# A nanobody against ATP synthase subunit delta

Our target was ATP synthase subunit delta from Gammaproteobacteria.

Target sequence: MSEFITVARPYAKAAFDFAVEHQSVERWQDMLAFAAEVTKNEQMAELLSGALAPETLAESFIAVCGEQLDENGQNLIRVMAENGRLNALPDVLEQFIHLRAVSEATAEVDVISAAALSEQQLAKISAAMEKRLSRKS

Starting nanobody, numbered sequentially like the target: EVQLLESGGGEVQPGGSLRLSCAASGFTTPPLIESWYRQAPGKQREWVSVIVVGGIIHYAESVKGRFTISRDNAKNTLYLQMSSLRAEDTAVYYCAKLDIERGRLTSYWGQGTLVTVKP

The structures and outcomes here are all predictions, with no experimental measurements behind them.

## CDR2 and its neighbors on the binding face

We began with Val53Trp+Gly103Glu, which the calculation strongly disfavored against our reference, the starting design. In CDR2, Val53 had rested on target Ala63, while Gly103 in CDR3 had only grazed target Phe34 and Glu37. The variant had no reliable pose, so we could not tell whether the bulky ring or the added negative charge was responsible.

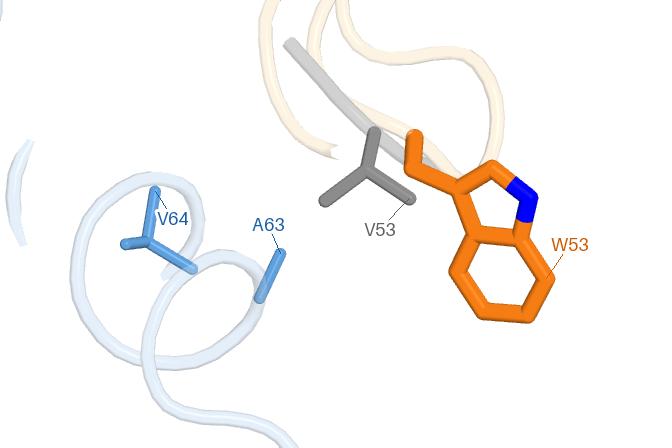
Val53Trp beside target Ala63 and Val64, with the old side chain in gray, the new one in orange and target residues in blue. Dashes in these pictures mark polar contacts in a single prediction; the description keeps to bonds found in a majority of the models.

Val53Met+Ala96Gln was also heavily disfavored. It lengthened both the side chain facing target Ala63 and a CDR3 residue that had just brushed target Gln43. Crowding at either site was plausible, but the complex was too uncertain to show it.

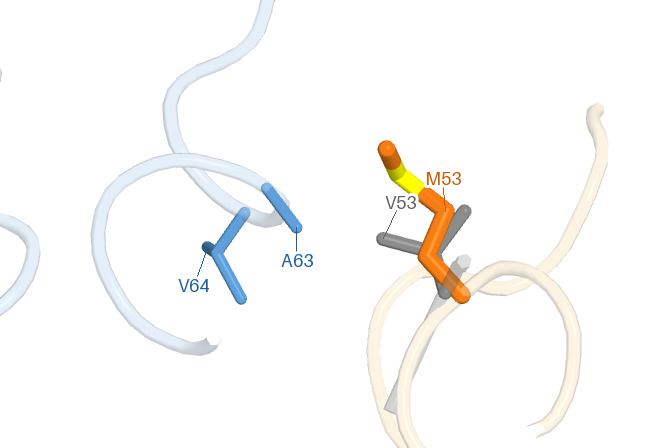
Val53Met laid onto the reference pose, near target Ala63 and Val64.

Next came His58Tyr+Ser107His, and the calculation disfavored it by a wide margin. His58 in CDR2 had lain against Leu52 in a target loop, and the small CDR3 residue Ser107 had hydrogen-bonded to target Asn41 and Gln43. Both replacements were larger, and no dependable pose emerged to separate their effects.

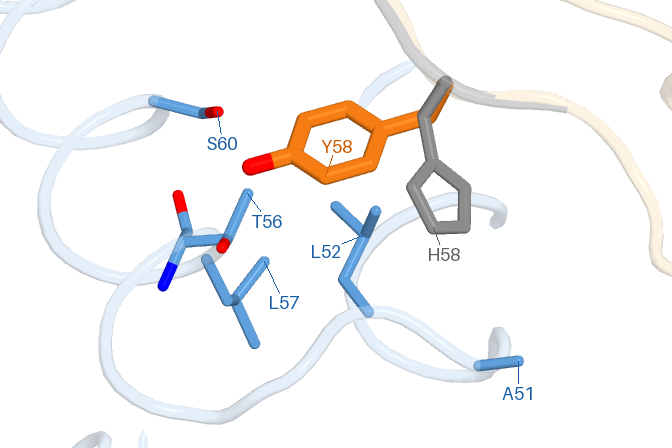
His58Tyr laid onto the reference pose, near target Leu52, Thr56 and Ser60.

## CDR1 and the target's hydrophobic helices

The single mutation Ile33Arg was strongly disfavored. In CDR1, Ile33 had nestled against target Met44 and Val64, nonpolar residues on two helices. The variant could not be placed with confidence, probably because such a patch offers little to offset the cost of burying a charge.

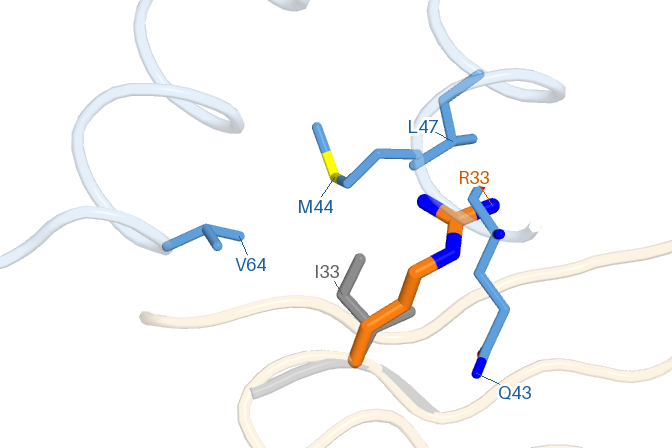
Ile33Arg laid onto the reference pose, among target Gln43, Met44, Leu47 and Val64.

The calculation disfavored Ile33Trp+Arg104Met. Trp33 kept target Met44 and Val64, reached Leu47 and hydrogen-bonded to Gln43, while CDR3 position 104 made no lasting contact before or after. However, binder Ser107 lost its bond to target Gln43, and framework Tyr37 traded contact with target Glu46 for a bond to the Gln43 backbone. The large ring may have gained contacts at its neighbors' expense.

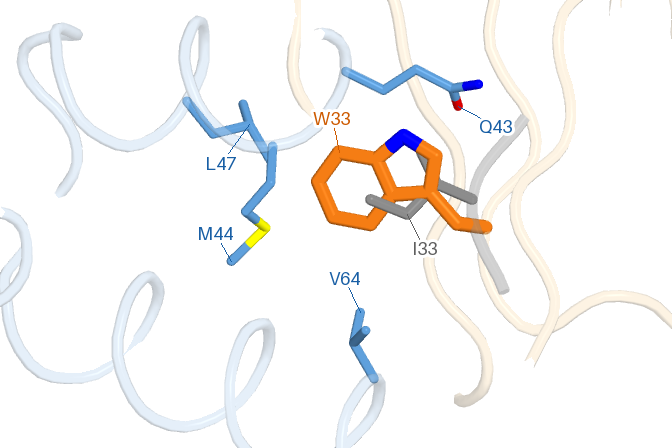
Ile33Trp among target Gln43, Met44, Leu47 and Val64.

## Where CDR2 and CDR3 met the helices

Val53Phe+Lys97Ser came out strongly disfavored. Where valine had sat snugly on target Ala63, phenylalanine only skimmed it. In CDR3, position 97 kept its hydrogen bond to target Gln43, made through the binder's backbone. That pointed toward a poor fit at 53, although the pair did not isolate it.

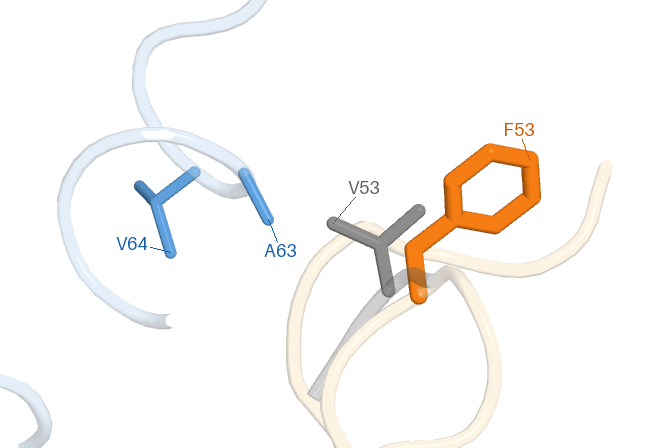
Val53Phe beside target Ala63 and Val64.

With Val52Ser, we had a variant that the calculation sharply disfavored. This CDR2 valine had packed against target Ser60, and with serine there was no trustworthy pose. A smaller, polar side chain presumably supplied too little packing surface.

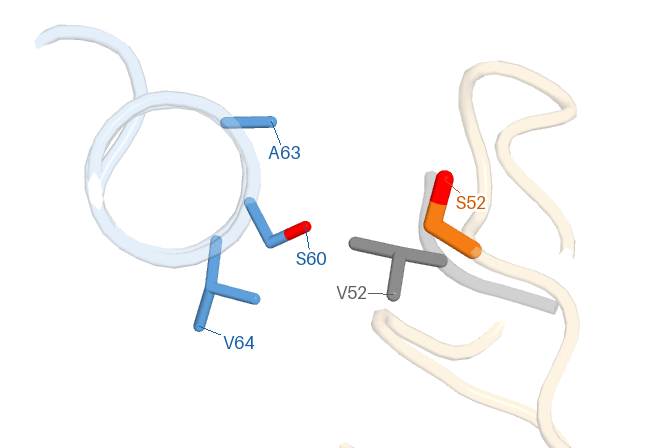
Val52Ser laid onto the reference pose, near target Ser60, Ala63 and Val64.

Leu105Asn, in CDR3, was disfavored. Leucine had covered Phe34, Glu37 and Val38 on a target helix. Asparagine instead leaned on target Asn41 and hydrogen-bonded to it and to Glu37, including that residue's backbone. The new bonds apparently did not repay the lost hydrophobic packing.

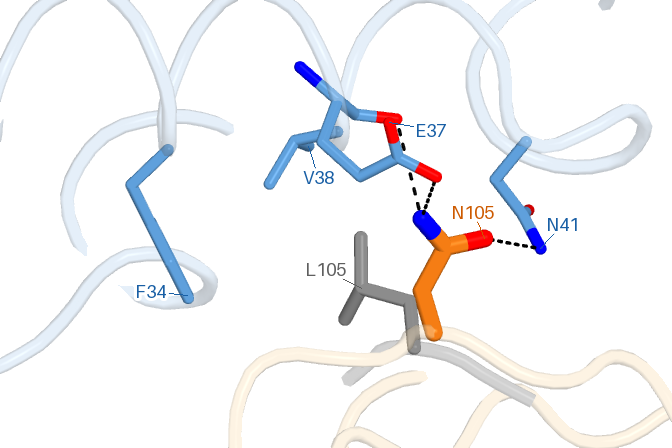
Leu105Asn with target Phe34, Glu37, Val38 and Asn41.

Back in CDR2, the calculation disfavored Val52Leu. Leucine still met target Ser60, but binder Ile33 lost target Met44, binder Ile56 lost target Glu59, and binder Leu98 moved from target Asn41 to Met44. Although framework Tyr37 and Trp47 gained contacts, the longer side chain seemed to shift how the nanobody sat.

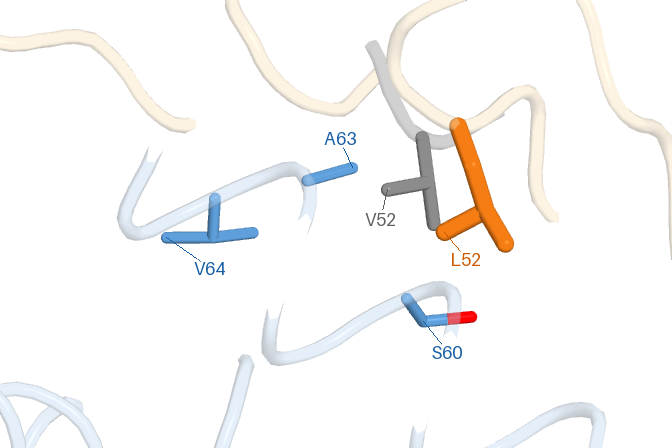
Val52Leu facing target Ser60, Ala63 and Val64.

## Around target Val64, Gln43 and Leu52

Leu32Gly was neither favored nor disfavored, so the reference stayed as it was. This CDR1 position lost its contact with target Val64, and binder Ser107 lost its bond to target Gln43. Meanwhile, Ile100 in CDR3 picked up Val64, which may have compensated.

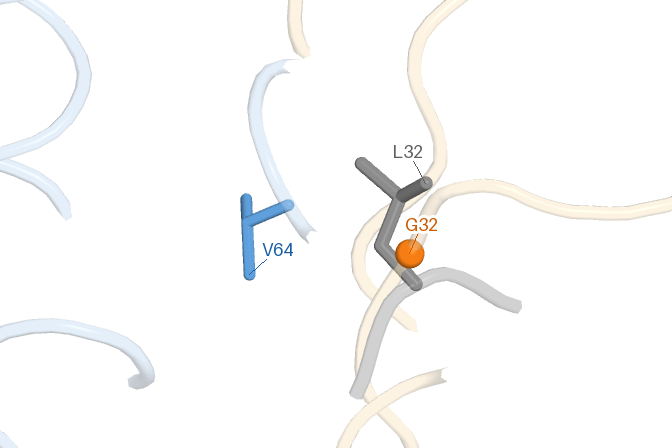
Leu32Gly next to target Val64.

Ser107Met was heavily disfavored by the calculation. It replaced the hydroxyl that had bonded to target Asn41 and Gln43 with a long nonpolar chain, and no convincing pose remained. Those two amides probably needed a compact polar partner.

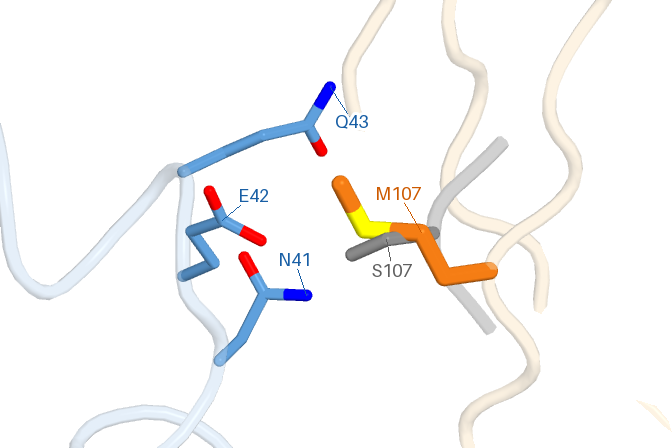
Ser107Met laid onto the reference pose, near target Asn41, Glu42 and Gln43.

His58Tyr+Lys97Ser came out about level with the reference and was not carried forward. Tyr58 stayed on target Leu52 and added a hydrogen bond to the backbone of target Ala51. Ser97 kept the backbone bond to target Gln43, while binder Ile56 lost target Glu59. Since this pair was tolerated, Ser107His and Val53Phe became the likelier causes of the earlier paired losses.

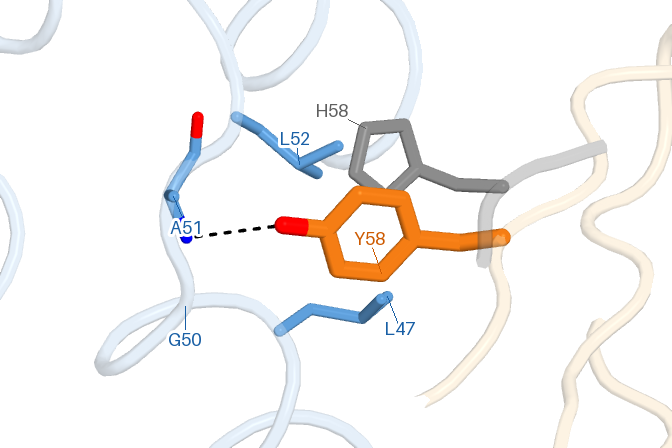
His58Tyr with target Leu47, Gly50, Ala51 and Leu52.

## The helical faces at Phe34, Ser60 and Met44

The calculation disfavored Leu105Tyr. Tyrosine retained target Phe34 and Val38, gave up Glu37, and stretched across to Val64, bonding to its backbone. Those contacts did not clearly explain the result, though a rigid ring may have fitted less well than branched leucine.

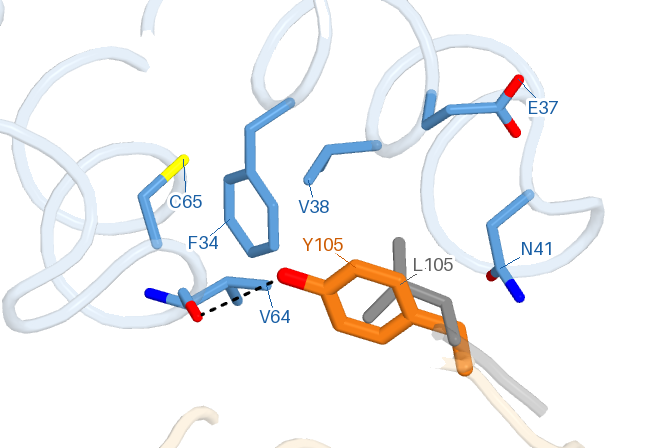
Leu105Tyr among target Phe34, Glu37, Val38 and Val64.

Val52Gln was likewise disfavored. Glutamine stayed against target Ser60 and hydrogen-bonded to it, and the framework gained contacts. Yet, just as with leucine here, binder Ile33 and Ile56 let go of target Met44 and Glu59, respectively. The repeated pattern suggested that length was the trouble, whatever the polarity.

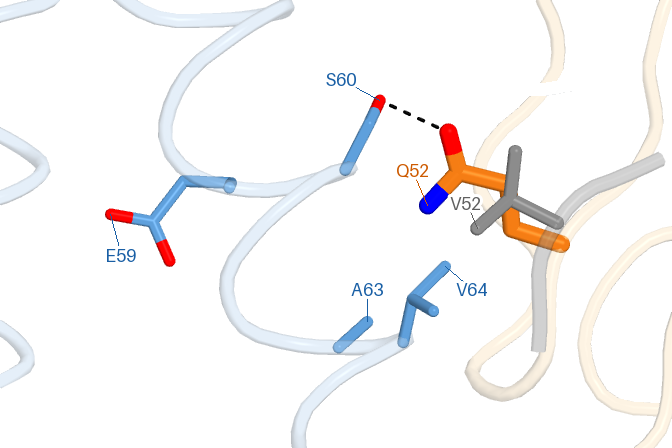
Val52Gln facing target Glu59, Ser60, Ala63 and Val64.

Leu105Lys proved strongly disfavored. We might have expected lysine to pair with target Glu37, but the model found no reliable arrangement. A charge was probably a poor substitute for leucine over the nonpolar target residues Phe34 and Val38.

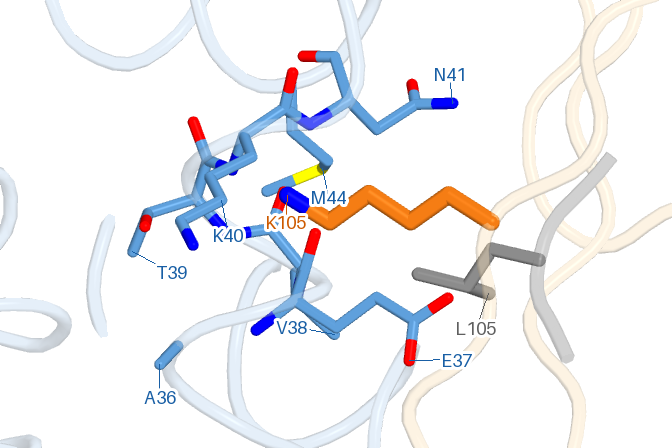
Leu105Lys laid onto the reference pose, near target Glu37, Val38 and Asn41.

Ile100Leu was favored by the calculation and became the reference. Both isomers packed from CDR3 against target Phe34, and the salt bridge between framework Arg45 and target Glu42 was lost. The contacts therefore left the gain unexplained, although moving the branch point may have improved the fit against the aromatic ring.

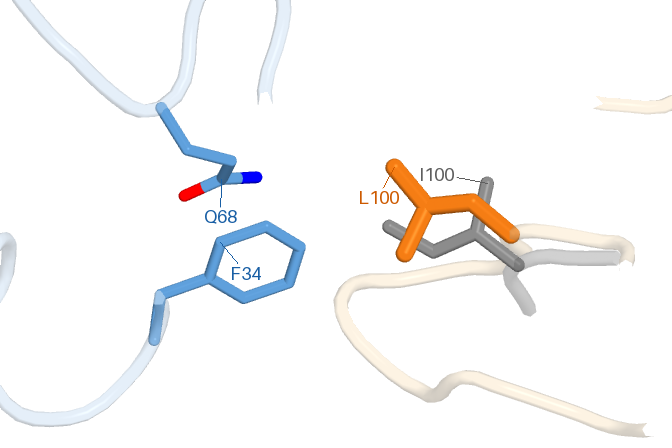
Ile100Leu beside target Phe34 and Gln68.

On that background, Ile33Leu+Ser107Asn was favored and became the reference in turn. Leu33 held target Met44 and Val64 and extended to Gln43 and Leu47. Asn107 preserved the hydrogen bonds to target Asn41 and Gln43 and added packing on Glu42, although binder Ser35 lost a bond to Gln43. Each mutation kept its position's chemical character while touching more of the target, and either or both could have supplied the gain.

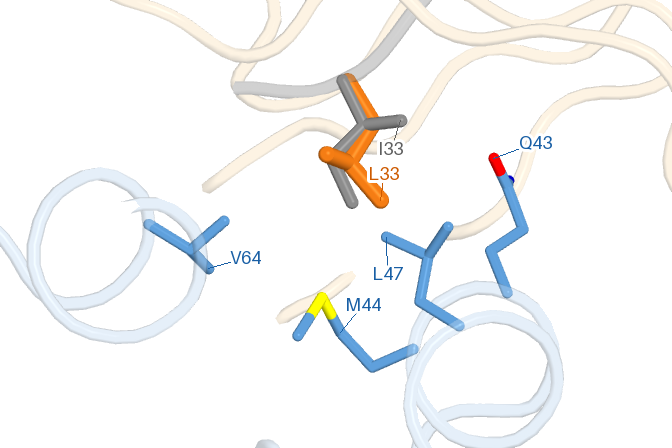
Ile33Leu among target Gln43, Met44, Leu47 and Val64.

## The interface as a whole

The best design carried Ile33Leu+Ile100Leu+Ser107Asn. The calculation strongly favored it over the start, and its interface was predicted with confidence.

Final sequence: EVQLLESGGGEVQPGGSLRLSCAASGFTTPPLLESWYRQAPGKQREWVSVIVVGGIIHYAESVKGRFTISRDNAKNTLYLQMSSLRAEDTAVYYCAKLDLERGRLTNYWGQGTLVTVKP

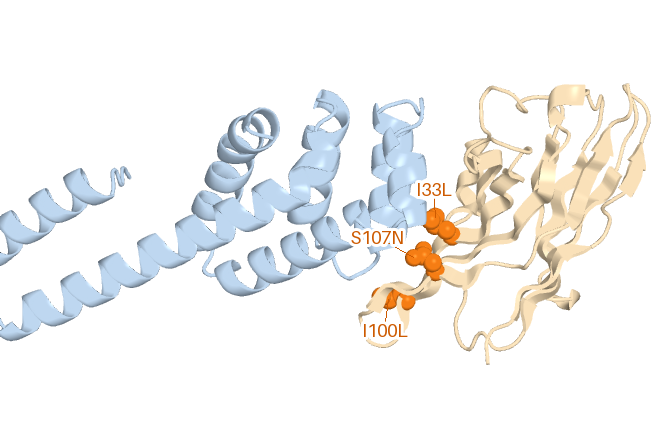
The final complex, with the target in pale blue, the binder in pale orange and side chains that differ from the start as orange spheres.

So what did this target want from a binder? The predictions favored medium-sized aliphatic side chains on its hydrophobic helices: Leu33 on target Met44, Leu47 and Val64, Leu100 on Phe34, and Leu105 on Phe34 and Val38. In CDR2, they preferred compact valines at 52 and 53, facing target Ser60 and Ala63.

Along target Asn41 to Gln43, they favored a compact hydrogen-bonding residue at 107, asparagine in the best design. The backbone of binder residue 97 also bonded there, while framework Tyr37, Trp47 and Trp109 lay against target Glu46, Leu47 and Glu42, respectively. Glycine at 32 was tolerated, as was tyrosine at 58 together with serine at 97.

The predictions argued against positive charge at 33 or 105, asparagine or tyrosine at 105, a smaller or longer residue at 52, and methionine at 107. Larger residues at 53, tryptophan at 33 and histidine at 107 also looked unpromising, though they appeared only in pairs. Added hydrogen bonds were not enough on their own: the favored variants adjusted side-chain shape while keeping nonpolar positions nonpolar and polar ones polar.